Mutations in a nanobody designed against a mycobacterial TetR-family regulator

The target was a TetR-family transcriptional regulator from Mycobacterium. The site was a largely helical surface, formed by two separate stretches of the chain, on which hydrophobic side chains lay among charged ones.

Target sequence: MFASRAALLGRVWLRAGYRFLKTQTALVDQALSASVRRAGVEAVVAAADAPVVFAEQYPDSSRLLLTVRREELLKSFLPNEIEIELRELDALLISLLTRLAVVIWDRKDTGAIDTITTCLMDLPTAVLLHRDRLGNKTARKHLHAAVRAVLEVGPPP

Starting nanobody (VHH) sequence: QVQLQESGGGLVQPGGSLRLSCAASGFKFEFYAMSWVRQAPGEGREWVSAILAFTGTTYYADSVKGRFTIARDNVKNTLYLLMDSLKSDDTAVYYCARSYSPRGSTSYVDIWGQGTQVTVSS

Structure prediction before any mutation:
């Protein structure tokens, strides 16, 4: 049985995606294990910084994830095995977002998860990724400050 | 669907050893910090030990440090607790747990196993 081009791209994308989540989760675990006040805040900041750390460690995987969007991959005709793995990758991301919301606010509702999503997805995308600023030290500092500010506001009641 | 199943408990004499196992299914085990928590009769749950997903860093309650060893096998999706130099104070139901934080509190536990009884008696 020959693999399609879509199936090959899907497998390579999945490898990069799992590698990114491993990097991000390891950063969160290290921050949460530290014996410091507000370890949860530091974990969210570390998770938001993961694109910088990932690009340094795995530049080809980073470039792949920037150029091939998950949503466009899902519009391809993919084998069931690849589609199942993509859903599992989503579940891991949602679990990480939920973990952070629980650690900081003891909440698992959509509002809390959306606030963590702002920190981990929206802000790094806008501040670092859209203008190719992964190597920009000032942009990285701006990201960290923005994330802390969002967390100070917190989720909707 | 998500399940944690402990095994390996039993009756043992003081000074003895046991190995607890926890089989995980229904989730990507390698991505999660895991912990052991115990509950002695009539008492609250006490965090015992934790191990991080990717760094493999281990943590122990002072009451078990030097006697217990936590380990994981990400290929077999199994968590272990090797218990040496057991004392009567170690008598408890031992729970495998998936936790949000590896440190010192049961309030960060997301998923609990069914528990396995460990009894240390002469």

All structures and binding changes described here were computational predictions rather than experimental observations. Residues are numbered sequentially along each chain, not by an antibody scheme, and every mutation was in the binder.

In the starting model, K28 of the binder's CDR1 formed a salt bridge with target E88, while F31 and Y32 together covered target Y18, L21, K22, L92 and S95. In CDR2, F54 lay against target K22, T25 and A26, and L52, T55 and Y59 met target D29, Q30 and S33, respectively. In CDR3, Y100 rested on target R99 and V102, with a backbone hydrogen bond to the arginine, and Y108 touched target V103. Each variant was made from, and compared with, the best design so far, termed the baseline.

1. E30→D/L52→G/R103→S ranked far worse than the starting design. Glycine in CDR2 gave up most of the contact with target D29, and the shorter residues at 30 and 103 lost light contacts with target K22, L32 and A34. Binder F31, F54 and T55 also lost some packing, suggesting a general loosening that could not be assigned to one mutation.

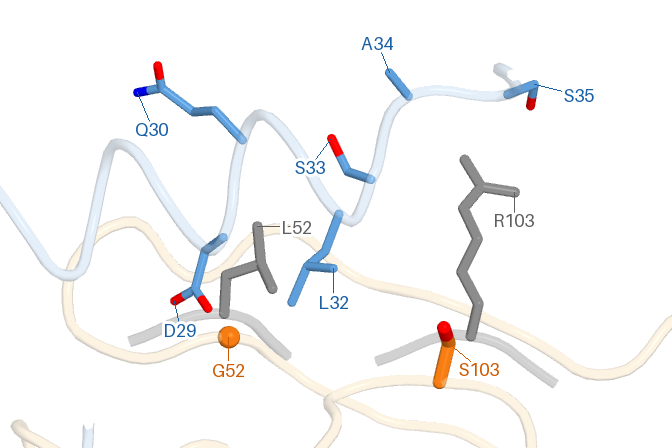
R103→S and L52→G are shown near target D29, L32 and A34, with old side chains gray, new ones orange and target residues blue. In every panel, a dashed line is a polar contact in that particular model; some don't hold up in repeat predictions, and the text doesn't count them.

2. L52→G alone was predicted to destabilize the complex. The leucine had leaned on target D29, which glycine only grazed, and neighboring binder T55 came away from target Q30. In this background, the leucine's bulk probably helped seat CDR2 against the helix.

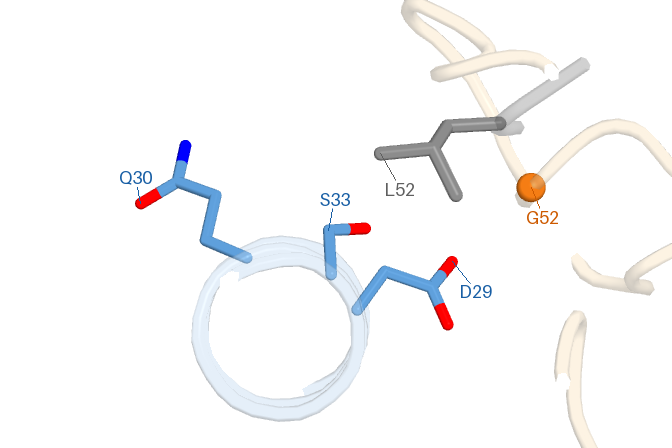
L52→G is shown with target D29, Q30 and S33.

3. The CDR3 variant Y100→E/R103→T ranked far worse. It could not be placed reliably on the target, so its contacts were unknown. Removing the ring that had covered target R99 and V102 was a plausible cause, although the mutation at binder 103 may also have contributed.

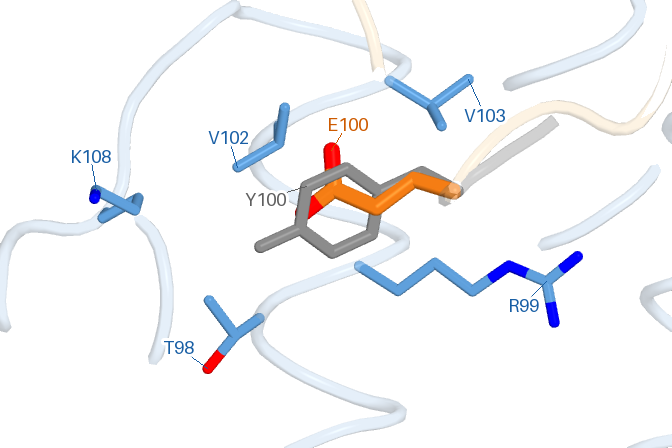
Y100→E is overlaid on the earlier design's pose, beside target R99 and V102.

4. Y32→F/S101→Y/S107→R was predicted to stabilize the complex and became the baseline. In CDR1, F32 stayed against target L92 and S95 but lost the tyrosine's hydrogen bond to the serine. In CDR3, two serines with little contact gave way to Y101, which reached target V103, and R107, which formed a salt bridge with target D106. The longer side chains offered a likely explanation, but no mutation was tested alone.

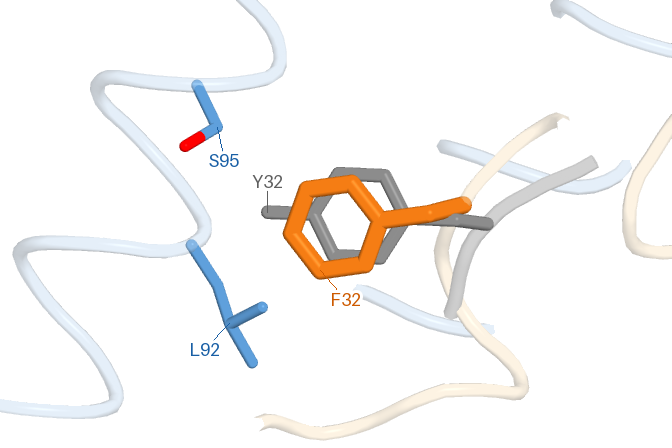
Y32→F is shown against target L92 and S95.

5. Against this new baseline, L52→G/V109→I ranked worse. Binder position 52 lost its hold on target D29, whereas neither valine nor isoleucine at 109 in CDR3 consistently met the target. Given variant 2, the glycine was the likelier cause.

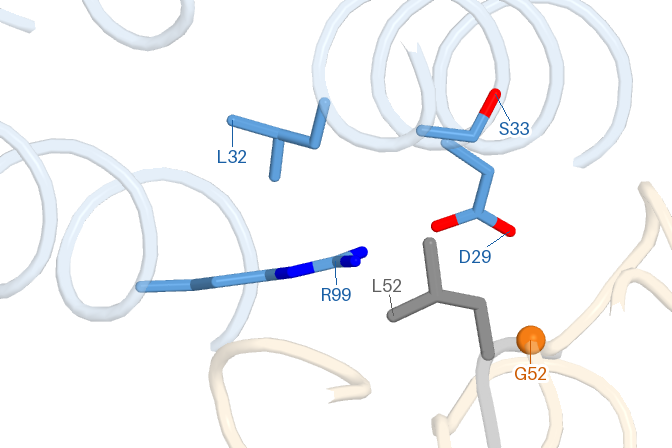
L52→G is shown with target D29, L32, S33 and R99.

6. F32→S/R103→M was predicted to destabilize the complex greatly. Serine did not reach target L92 and S95, where the ring had sat, and methionine lost the arginine's faint contacts with target L32 and S35. Binder Y100 also lost its packing against target R99 and V102. The ring at 32 may therefore have supported CDR3 as well, though its role was not isolated.

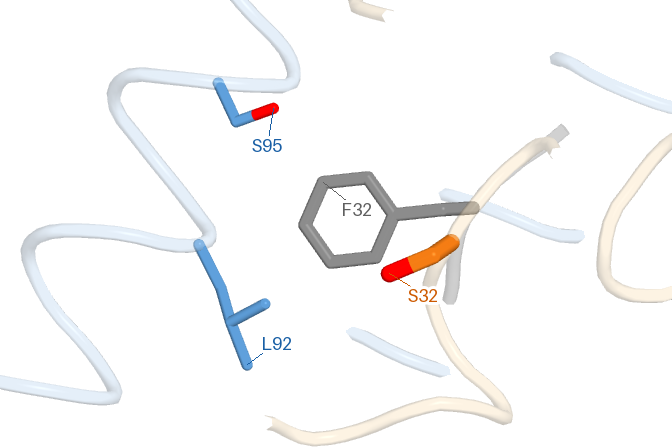
F32→S is shown beside target L92 and S95.

7. L52→S/Y101→L left the ranking about the same and was not kept. Serine lost the contact with target D29, but L101 lay against target L32 and V103, and binder Y100 gained contact with target K108. Leucine suited that hydrophobic patch, and the CDR3 gains may have offset the CDR2 loss.

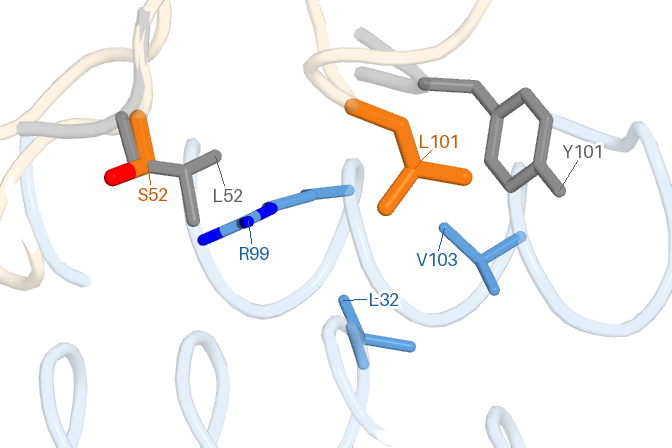
Y101→L and L52→S are shown with target L32, R99 and V103, with the old binder overlaid on the new pose.

8. A33→I/L52→G ranked better, and both mutations were carried forward. Alanine in CDR1 had made no lasting contact, whereas isoleucine pressed against target R99, whose long side chain offers nonpolar surface. Binder R103 gained a hydrogen bond to the backbone of target S33, while Y100 and Y108 lost packing against target T98 and V102, respectively. G52 again only brushed target D29. Since that glycine had been unfavorable alone, the benefit probably depended on I33, perhaps using space the leucine had vacated.

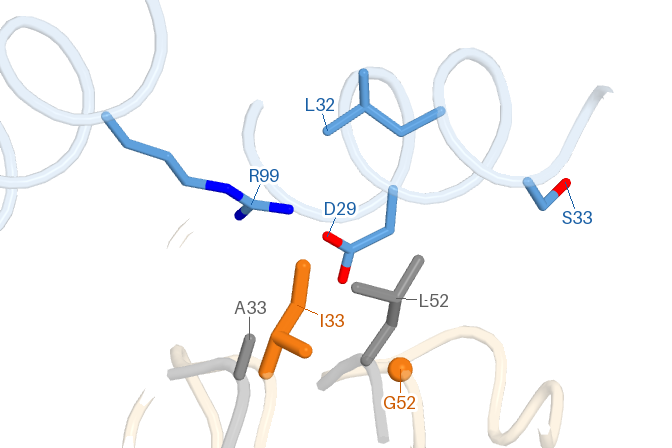
L52→G and A33→I are shown with target D29, S33 and R99.

9. With F54→L/Y100→D, the design ranked far worse. In CDR2, L54 retained the contacts with target K22, T25 and A26 and added a backbone hydrogen bond to target D29, and binder F31 gained contact with target T25. D100 still touched target R99 and V102 but lacked the backbone hydrogen bond. Losing that bond and placing a charge beside the valine may have outweighed the gains, although a cost from L54 was not excluded.

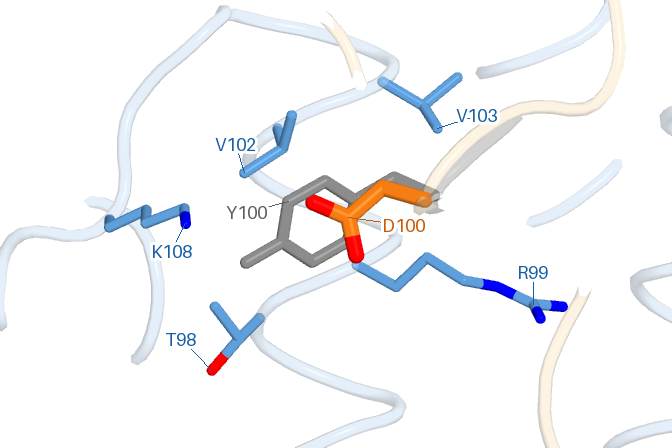
Y100→D is shown among target R99, V102 and K108.

10. Y101→H was predicted to leave stability essentially unchanged, so tyrosine was retained. Histidine covered the same target residues, L32 and V103. Binder P102 gained contact with target L32, while R103 lost its hydrogen bond to target S33. Position 101 appeared to accept several side chains large enough to span the patch.

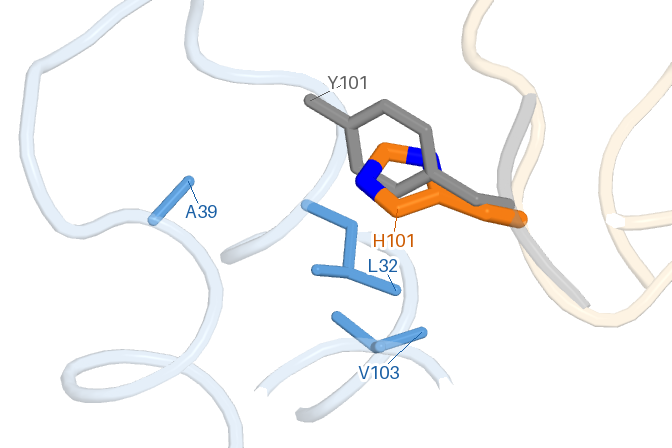
Y101→H is shown with target L32, A39 and V103.

11. The single mutation T57→I was predicted to stabilize the complex and joined the baseline. Threonine at this CDR2 position had not engaged the target consistently, whereas isoleucine settled against target S33. The larger, nonpolar side chain probably extended the buried surface.

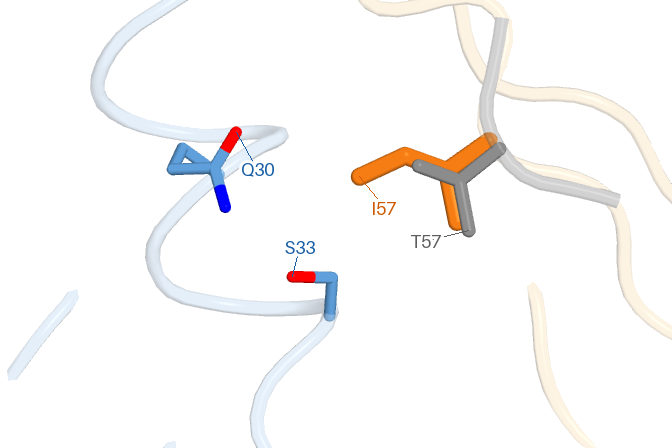
T57→I is shown near target Q30 and S33.

12. T55→D/Y100→F/Y108→F ranked level with the baseline and was not adopted. F100 preserved the backbone hydrogen bond to target R99 and the packing against target R99, V102 and K108, suggesting that the hydroxyl was dispensable. Binder 108 remained marginal. D55 lost the threonine's contacts with target D29 and Q30, possibly through repulsion between the aspartates, and binder I57 left target S33, without an evident net cost.

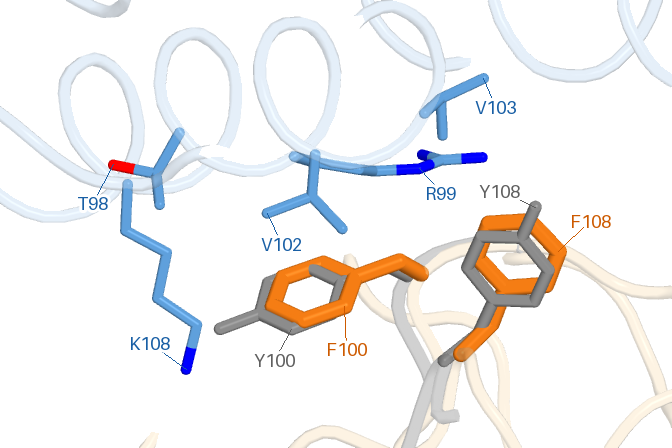
Y100→F and Y108→F are shown with target R99, V102, V103 and K108.

13. F31→W/Y100→M ranked worse. Tryptophan met the same target residues as phenylalanine (Y18, L21, K22 and L92), but binder K28 lost contact with target Y18, perhaps through crowding. Methionine stayed on target R99 and V102 without the backbone hydrogen bond or the contact with target K108. Either mutation could have been responsible.

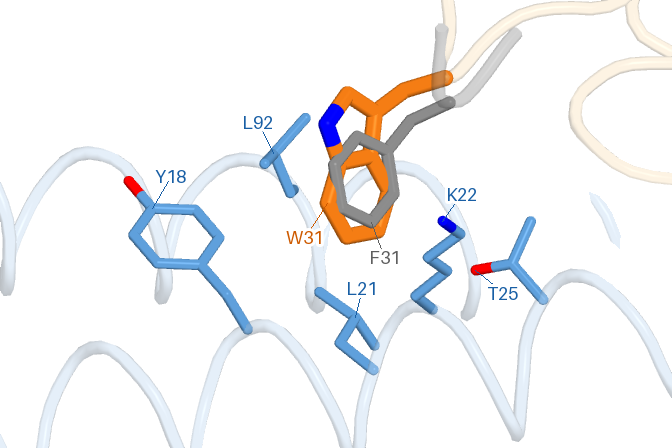
F31→W is shown among target Y18, L21, K22 and L92.

14. R107→H made little difference to the ranking, and arginine stayed. A hydrogen bond replaced the salt bridge with target D106, which suggested that a polar partner for this aspartate could serve about as well as a fully charged one.

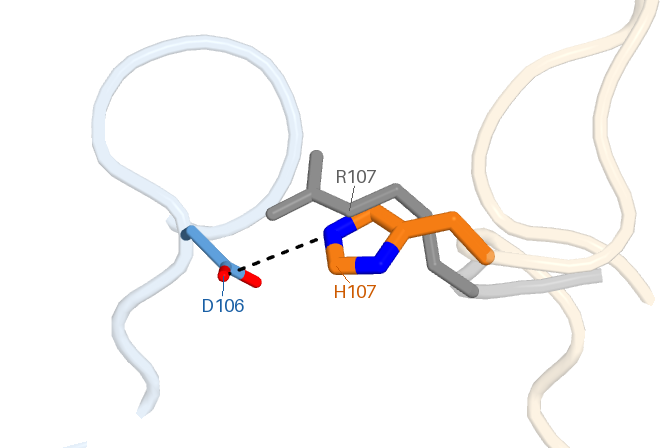
R107→H is shown beside target D106.

15. F31→M/I57→Q/Y100→T was predicted to destabilize the complex severely. No reliable binding arrangement emerged, so new contacts could not explain the result. The variant had removed aromatic rings from CDR1 and CDR3 along with the isoleucine facing target S33, and these losses may have compounded.

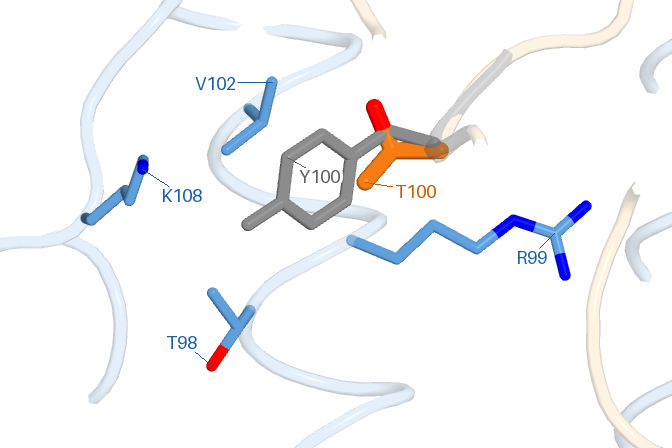
Y100→T is overlaid on the earlier design's pose, near target R99, V102 and K108.

16. F32→E/G52→P ranked far worse. E32 exchanged packing against target L92 and S95 for a salt bridge with target R99. Proline restored contact with target D29 and binder R103 hydrogen-bonded to the backbone of target L32, but I57 parted from target S33. As in variant 6, uncovering target L92 was a likely cost, and proline may also have distorted CDR2.

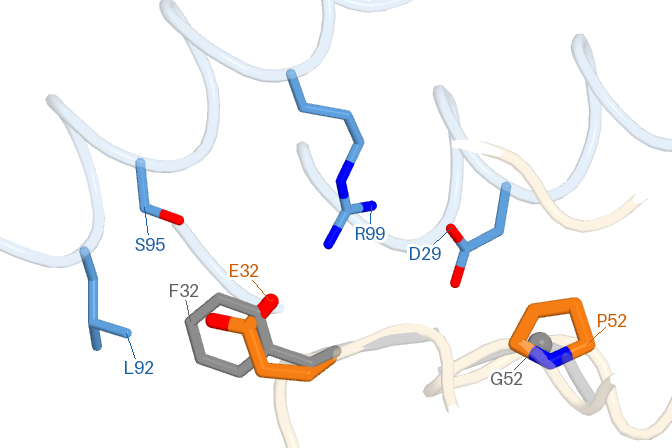
F32→E and G52→P are shown with target D29, L92, S95 and R99.

17. For F54→Y/R103→Y, the prediction was a large destabilization. Y54 kept the contacts with target K22 and T25, while Y103 rested on target S35 instead of hydrogen-bonding to the backbone of target S33. These modest changes did not readily explain the size of the effect.

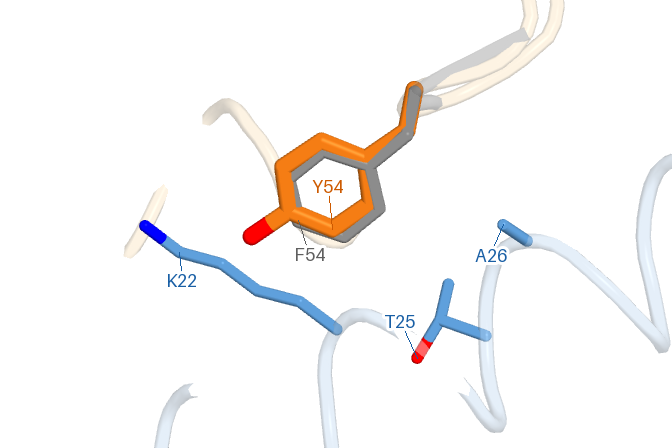
F54→Y is shown against target K22, T25 and A26.

The best design overall was variant 11, which carried Y32→F/A33→I/L52→G/T57→I/S101→Y/S107→R. It ranked far better than the starting design, and its interface was predicted with confidence.

Final sequence: QVQLQESGGGLVQPGGSLRLSCAASGFKFEFFIMSWVRQAPGEGREWVSAIGAFTGITYYADSVKGRFTIARDNVKNTLYLLMDSLKSDDTAVYYCARSYYPRGSTRYVDIWGQGTQVTVSS

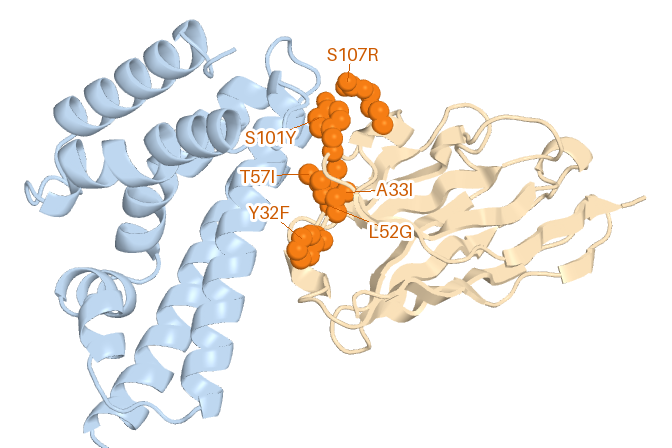
The whole final complex is shown with the target pale blue, the binder pale orange and side chains that differ from the start as orange spheres.

Taken together, the predictions favored aromatic binder residues at 31 and 32, around target Y18 and L92, and tyrosine or phenylalanine at 100, over target R99 and V102. Binder K28 paired with target E88, and F54 covered target K22 and T25. Around this core, they favored isoleucine at 57, isoleucine at 33 combined with glycine at 52, a sizeable side chain at 101 against target L32 and V103, and arginine or histidine at 107 facing target D106.

The predictions disfavored glycine at binder 52 without I33, small or acidic residues at 32, and nonaromatic residues at 100. Every variant that replaced binder R103 also ranked far worse, which argued for keeping it. The warnings for 32, 100 and 103 were less certain, because each rested on variants with several mutations.